Interviewer: The target is a RinA family phage transcriptional regulator from Weissella, possibly a single domain of it: MADKLDHILSDYFTGKLEANIKLRKLELSHHTNHDDNVGGGRMQNNIVRNTETTMLKVESDRLIQDWLYASQVIELMFALELDNVQRIIKARYGQRRTWIDISMSEHVDVRTVIRWRDDFKNKLKRPLKNVL

The starting design is a 94-residue minibinder: SLRFFISVLIAVLEALGYIDEDGNSSGKAIIEVEYDKDDPNSERYILIFELSDDEAEKKLLEKVISKIISSAKKRGYKVSISEEDGKAYLEFHN

The predicted pose of the binder on its target:
């Protein structure tokens, strides 16, 4: 069973994390996405006021801020890896390929590929500890 | 915001061993902030790397620096780089 860090990495590399952020921002901008806040109608429909209100809600929303932080930490840590590590991380978490398939395509022993992934995960544990 | 990006950068560099709590280790980095209290957009962050005498380590660090600069520019921040007295200075601002 994958740990919480594996889930966040999968969400990041499949695009689900970005999609979750976008969806949450939409929910905050309208507060009407099928919640039980019906009957009173919309309290804001001015584009300018909605933009300012959305900015305030997004900046104070802990879930969005945790997702943005995790996304940027992963993006930067990934960018600092060598090309071979980048390829196997994308293959594993973005394309959901098996370790054996990855090792064959990279022409590298499977234990080495797993070690590269484990090293990458270890680098993320401290900076992401508060969002895991 | 620039402060948010810098906080991410610090966390990543700490995890990679470039920044520590003492900031005194050779080949390590420190970060300084400059601020004009009359202009809330005046914050400047200066990331300072001690460059290694070892050419292989220096080239590796230069690649790390290049990727940091690229990441900041993708987010719309200005980055200036200079080198003086065995140190690389990266200045970030809005």
């Amino acid at each position: 069973m994958a740990d919480k860090l594996d889930h966040i990495l999968s969400d990041y590399f499949t695009g689900k994390l970005e999609a979750n952020i976008k969806l949450r921002k939409l929910e905050l901008s309208h507060h009407t996405n099928h919640d039980d806040n019906v009957g009173g109608g919309r309290m804001q429909n001015n584009i300018v006021r909605n933009t300012e209100t959305t900015m305030l809600k997004v900046e104070s929303d802990r879930l969005i801020q945790d997702w943005l932080y995790a996304s940027q930490v992963i993006e930067l840590m990934f960018a600092l890896e060598l090309d071979n590590v980048q390829r196997i991380i994308k293959a594993r978490y973005g394309q959901r390929r098996t370790w054996i398939d990855i090792s064959m395509s990279e022409h590298v022993d499977v234990r080495t590929v797993i070690r590269w992934r484990d090293d990458f995960k270890n680098k993320l544990k401290r900076p992401l500890k508060n969002v895991l | 915001s620039l402060r948010f990006f810098i906080s991410v950068l610090i966390a990543v560099l700490e995890a990679l061993g470039y920044i520590d709590e003492d900031g005194n280790s050779s080949g390590k980095a420190i970060i300084e902030v400059e601020y004009d209290k009359d202009d809330p957009n005046s914050e400047r962050y200066i990331l300072i790397f001690e460059l290694s005498d070892d050419e292989a380590e220096k080239k590796l660090l230069e690649k790390v620096i290049s990727k940091i600069i690229s990441s900041a520019k993708k987010r719309g921040y200005k980055v200036s780089i200079s080198e003086e007295d065995g140190k690389a200075y990266l200045e970030f601002h809005n």

Where do they meet?

Designer: On a largely helical surface of the target. The binder's first helix lays Phe4, Val8, Leu9, Val12, Ala15 and Leu16 along a mostly hydrophobic strip that includes the target's Leu68, Tyr69, Gln72, Val73, Leu76, Met77, Lys123 and Pro127. From the binder's second helix, Lys67 reaches the target's Ala79, Leu80 and Glu81, while Arg75 engages the target's Gln72 and Glu75. All structures and binding effects here are computed predictions, not measurements.

Interviewer: How does the binder fare with A15L?

Designer: That substitution is predicted to impair binding severely. The binder's Ala15 rests against the target's Pro127, and leucine adds Met77. Other contacts form along the helix, but the binder's Val12 loses the target's Val73. The extra bulk may shift how the helix sits.

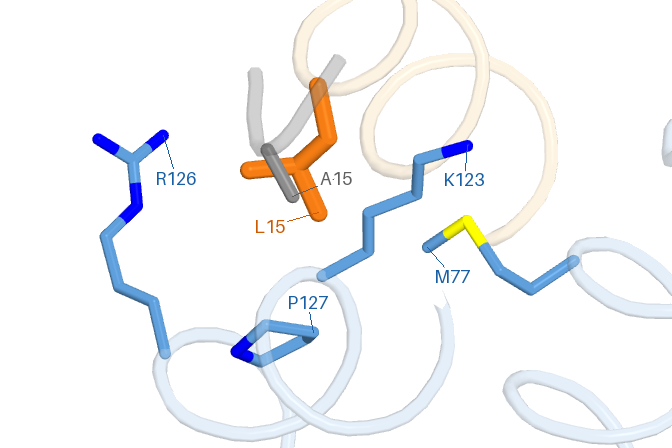
A15L beside the target's Met77, Lys123, Arg126 and Pro127, with the old side chain gray, the new one orange and target residues blue. Throughout, dashed lines are the polar contacts of just the one model drawn; some don't hold up in repeat predictions, and the text doesn't count them.

Interviewer: And L16T, one position along?

Designer: By the score, it is about level with the starting design, which remains the best design so far. Leucine lies against the target's Met77 and Lys123, whereas the shorter threonine only grazes them. Those contacts apparently contribute little.

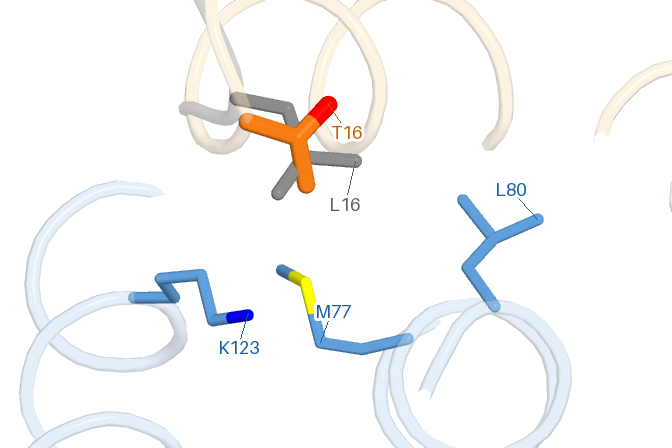
L16T with the target's Met77, Leu80 and Lys123.

Interviewer: What does F4Y do?

Designer: It is inferior by the score. Near the start of the binder's first helix, phenylalanine covers the target's Leu68, Tyr69 and Gln72. Tyrosine keeps only Gln72, and the binder's Arg75 stops nestling against that glutamine. The added hydroxyl may be awkward to accommodate on this partly nonpolar patch.

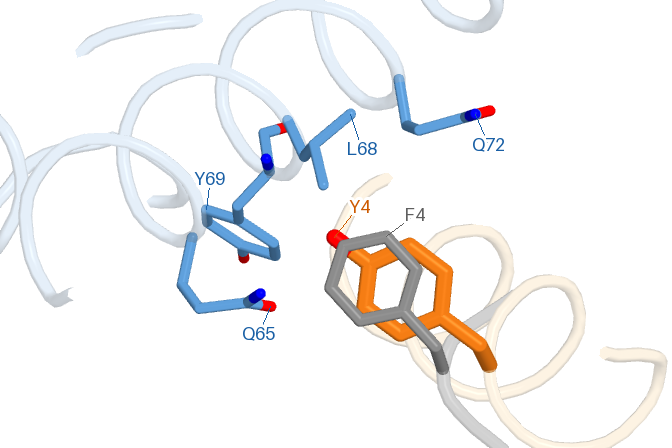
F4Y with the target's Gln65, Leu68, Tyr69 and Gln72.

Interviewer: What about F4W/L9A/A11D together?

Designer: Predicted binding falls sharply. Tryptophan retains the phenylalanine's partners, and the binder's new Asp11 hydrogen bonds to the target's Tyr69. However, Ala9 hardly reaches the target's Leu76, and the binder's Lys67 loses its bond to the target's Ala79 backbone. No single substitution can be blamed.

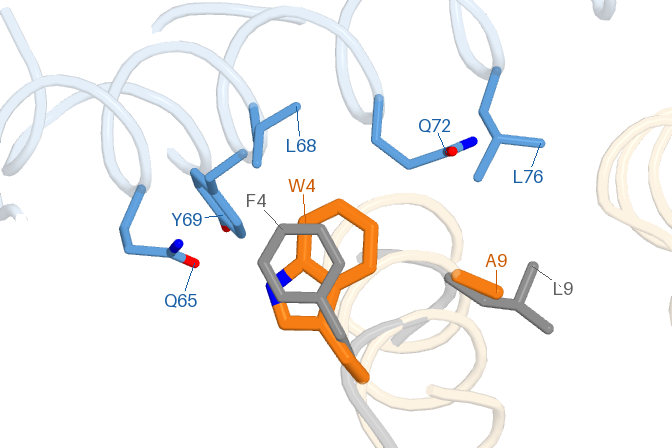
F4W/L9A with the target's Gln65, Leu68, Tyr69, Gln72 and Leu76.

Interviewer: Suppose the only substitution is L9V.

Designer: Binding is predicted to stay much the same, so it is not adopted. Valine largely gives up the leucine's contact with the target's Leu76. The binder's Leu16 also loses the target's Lys123, and its Lys67 loses the bond to the target's Ala79. None of these seems essential.

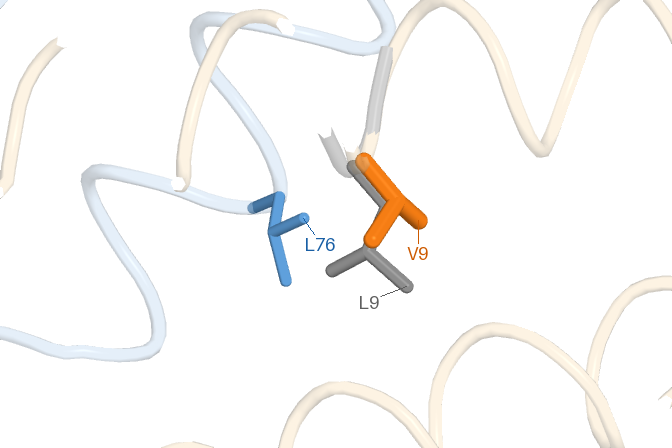
L9V with the target's Leu76.

Interviewer: How does F5N compare?

Designer: It is far inferior by the score. The binder's Phe5 only brushes the target's Gln72, and with asparagine a backbone hydrogen bond forms there. The binder's Ser7 also meets the target's Tyr69, but Phe4 loses all its partners. Asparagine is a poor helix former, so it may unsettle this end of the helix.

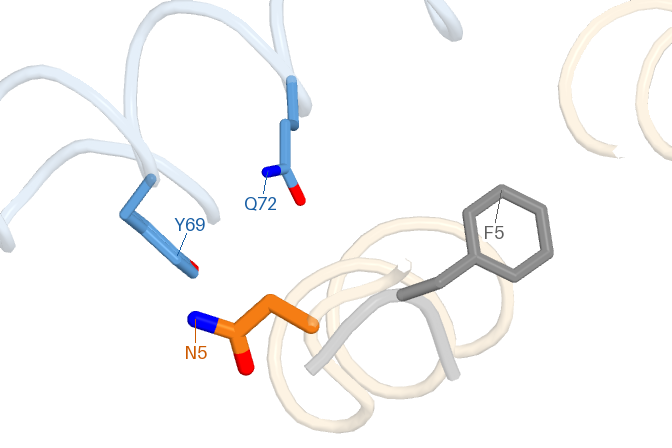
F5N with the target's Tyr69 and Gln72.

Interviewer: What happens with A11L/V12L/K67F?

Designer: The combination is predicted to impair binding greatly, and the binder cannot be placed reliably. Originally, its Ala11 skims the target's Tyr69 and Pro127, Val12 sits against Val73, Leu76 and Met77, and Lys67 bonds to the target's backbone. Crowding is plausible, but the new contacts are unknown.

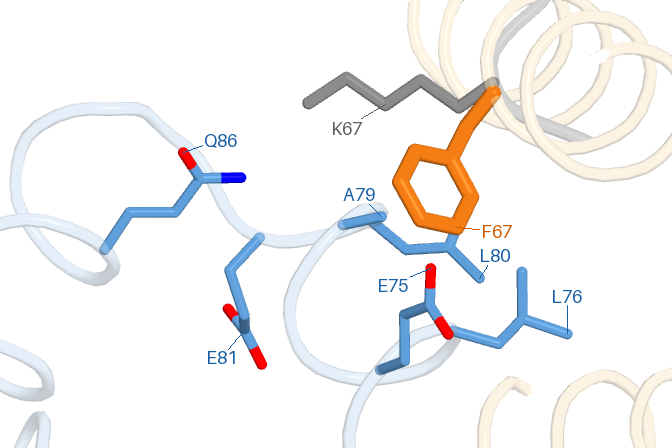
K67F, laid onto the earlier design's pose, with the target's Glu75, Leu76, Ala79, Leu80, Glu81 and Gln86.

Interviewer: And the candidate V12L/L16G/R75Y?

Designer: It too is far inferior by the score, with no dependable binding position. It reshapes the binder's central Val12, puts helix-weakening glycine at 16, and removes the charge that pairs the binder's Arg75 with the target's Glu75. Any of these could contribute.

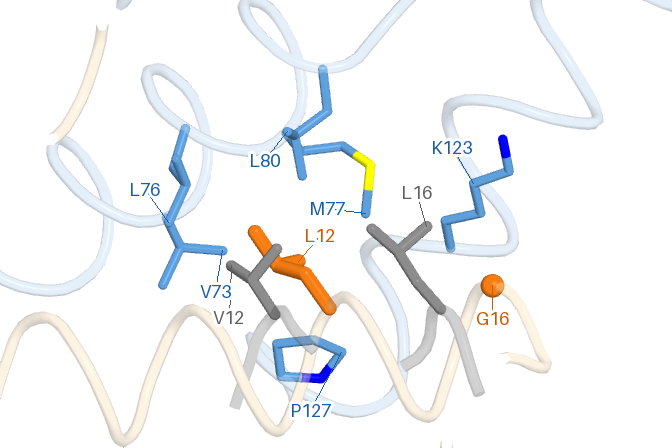
V12L/L16G with the target's Val73, Leu76, Met77, Leu80, Lys123 and Pro127.

Interviewer: What does K67Y do in the second helix?

Designer: It is predicted to impair binding. Like lysine, tyrosine lies against the target's Ala79 and Leu80, but it lacks the hydrogen bonds to the backbone of Ala79 and Glu81. The binder's Leu9 also leaves the target's Leu76. The ring seems to offer nothing in exchange.

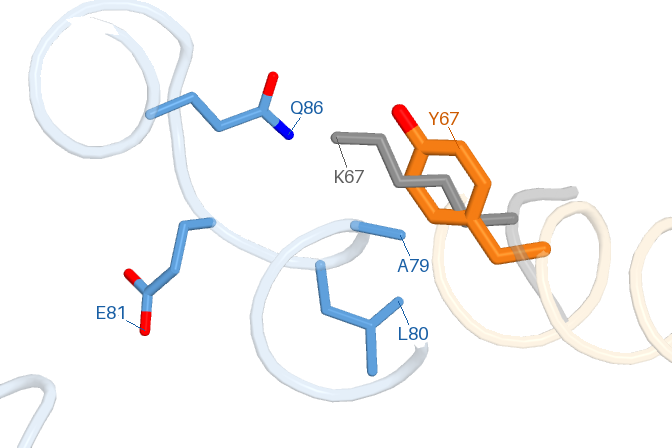
K67Y with the target's Ala79, Leu80, Glu81 and Gln86.

Interviewer: How about F5V/V8W/L16Y?

Designer: A large loss of binding is predicted, and the binder's placement becomes uncertain. Its Val8 normally fits against the target's Tyr69, Gln72 and Val73, where tryptophan may be too big. With positions 5 and 16 changing too, that remains a guess.

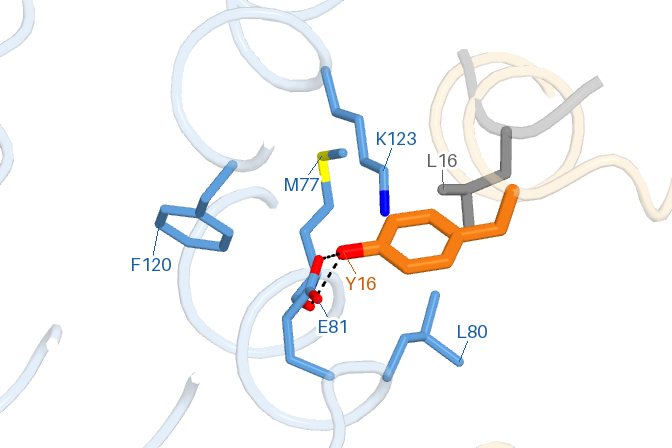
L16Y with the target's Met77, Leu80, Glu81, Phe120 and Lys123.

Interviewer: What comes of A11Y?

Designer: The score makes it markedly inferior. Tyrosine presses against the target's Tyr69 and Pro127, which alanine only skims. The binder's Phe5 and Val8 gain the target's Leu76, and its Leu16 gains Leu80, while its Lys67 loses the bond to Ala79. The same gains accompany A15L, so they may reflect a displaced helix more than a closer fit.

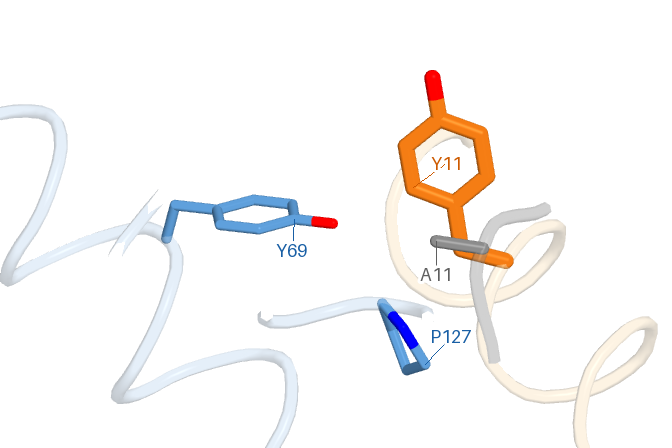
A11Y with the target's Tyr69 and Pro127.

Interviewer: And F4Y/F5M/K67F?

Designer: These are predicted to impair binding heavily, leaving no trustworthy model of the complex. F4Y is unfavorable alone, and phenylalanine at 67 cannot make lysine's side-chain hydrogen bonds. The share owed to each, or to methionine at 5, is unresolved.

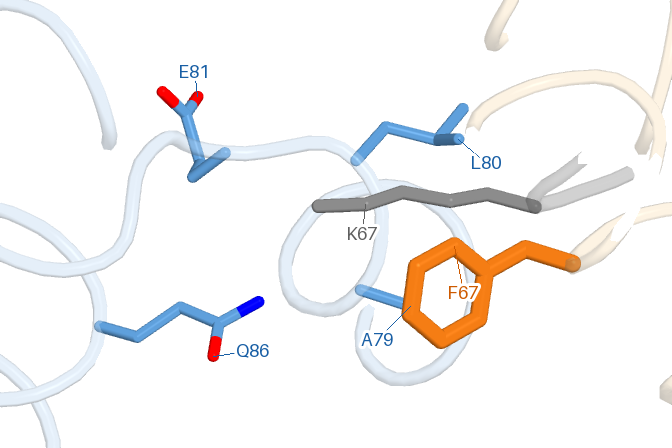
K67F with the target's Ala79, Leu80, Glu81 and Gln86.

Interviewer: Where does V8I/Y18L/R75K land?

Designer: Roughly even by the score, so the starting design is still the best design so far. The binder's Ile8 keeps valine's partners and adds the target's Leu76. Its Lys75 fits less closely against the target's Gln72 but preserves the hydrogen bond to it and the salt bridge with the target's Glu75. The binder's position 18, in a loop, has no lasting target contact either way.

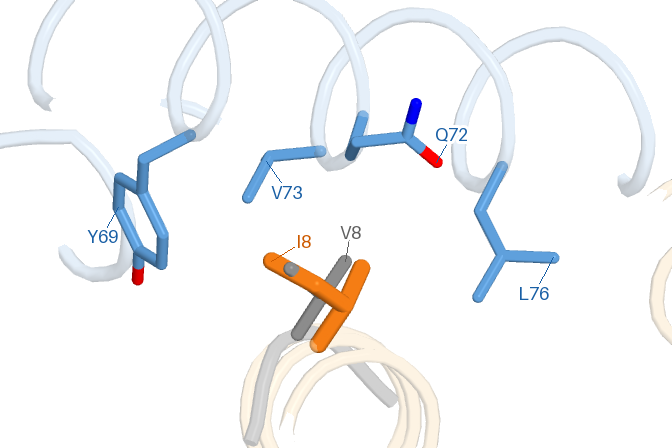
V8I with the target's Tyr69, Gln72, Val73 and Leu76.

Interviewer: What about V8R?

Designer: Arginine is predicted to impair binding drastically. It hydrogen bonds to the target's Gln72 but gives up Val73, and the binder's Phe4 loses all its partners. A new salt bridge from the binder's Lys67 to the target's Asp83 does not compensate. A long, charged side chain probably suits this snug, largely nonpolar spot poorly.

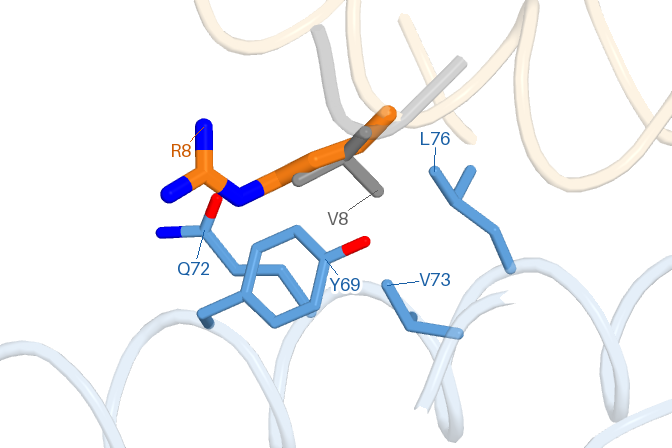
V8R with the target's Tyr69, Gln72, Val73 and Leu76.

Interviewer: And V12A?

Designer: That candidate is much inferior by the score. Alanine still touches the target's Leu76 and Met77 but cannot reach Val73, although the binder's Ala15 gains the target's Met77 and its Leu16 gains Leu80. Removing valine's methyl groups probably leaves the middle of the interface underfilled.

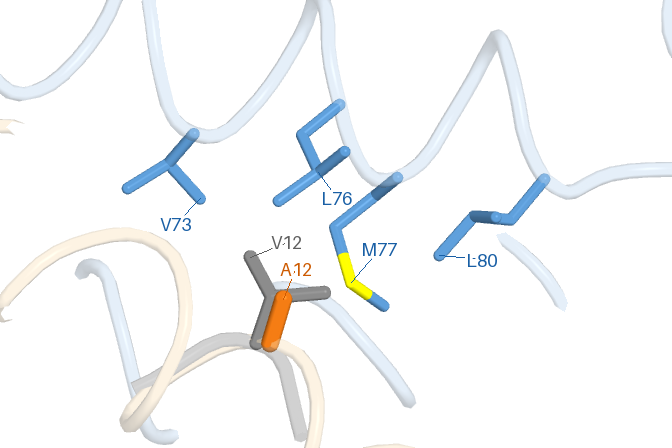
V12A with the target's Val73, Leu76, Met77 and Leu80.

Interviewer: What does K67V do?

Designer: It is predicted to improve binding, and becomes the best design so far. Valine gives up lysine's hydrogen bonds but keeps the target's Ala79 and Leu80 and adds Leu76. The binder's Lys63 now touches the target's Leu80 and bonds to its backbone. The binder's Leu16 trades Lys123 for Leu80, and its Leu9 loses Leu76. Since tyrosine also forfeits the bonds yet fares worse, a compact hydrophobic shape is the likely advantage.

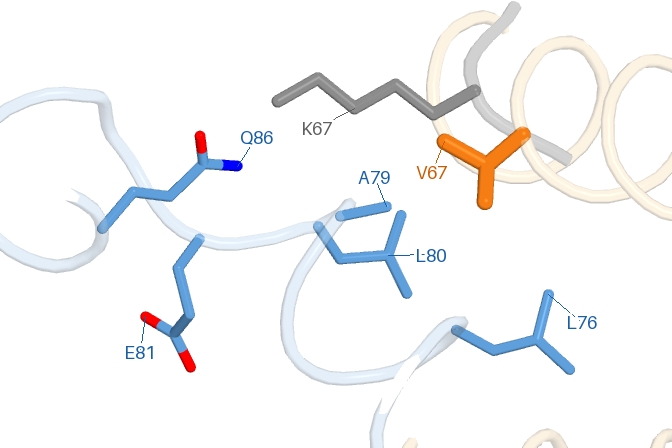
K67V with the target's Leu76, Ala79, Leu80, Glu81 and Gln86.

Interviewer: With K67V in place, how does F4L/V12I/V64N fare?

Designer: It is superior by the score and is carried forward. The binder's Leu4 keeps the target's Tyr69 and Gln72 but releases Leu68. Ile12 meets the same target residues as valine, perhaps filling the space more fully. The binder's Asn64 settles against the target's Leu80, which Val64 only grazed, while the binder's Leu16 and Lys63 draw their side chains away from it. The gain belongs to the substitutions as a group.

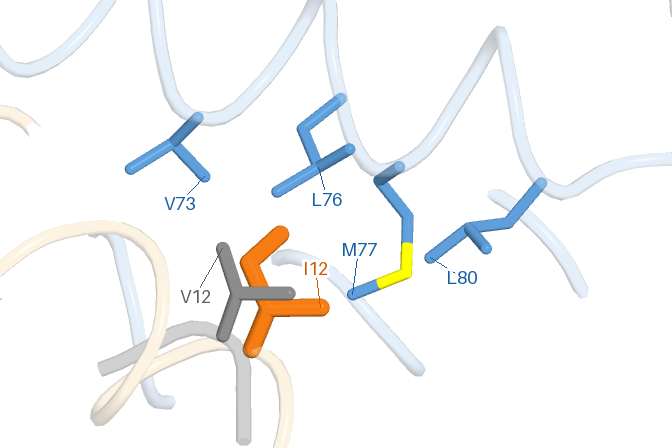
V12I with the target's Val73, Leu76, Met77 and Leu80.

Interviewer: Which design is best overall?

Designer: The one carrying F4L/V12I/V64N/K67V, which is predicted to bind better than the start and has a confidently modelled interface. Its sequence is: SLRLFISVLIAILEALGYIDEDGNSSGKAIIEVEYDKDDPNSERYILIFELSDDEAEKKLLEKNISVIISSAKKRGYKVSISEEDGKAYLEFHN

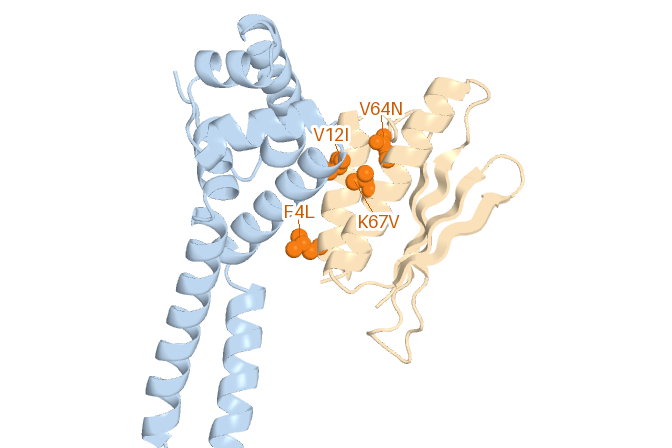
The final complex, with the target pale blue, the binder pale orange and side chains that differ from the start as orange spheres.

Interviewer: So what does this target want from a binder?

Designer: The predictions favor a closely fitting, hydrophobic first helix. Binder position 4 takes leucine or phenylalanine against the target's Tyr69 and Gln72. Positions 8 and 12 suit valine or isoleucine, together covering the target's Val73, Leu76 and Met77. Alanines at 11 and 15 suit the approach to the target's Pro127, while 9 tolerates valine and 16 threonine.

On the second helix, they favor a compact hydrophobic residue at 67 against the target's Ala79 and Leu80, with the binder's Lys63 and Asn64 also meeting Leu80. Positive charge complements the target's Glu75, supplied in the final design by the binder's Lys74 and Arg75.

They disfavor bulk at binder positions 11 and 15, tyrosine at 4 or 67, asparagine at 5, arginine at 8 and alanine at 12. An extra contact or hydrogen bond seems to be worth little when it disturbs the fit of the first helix.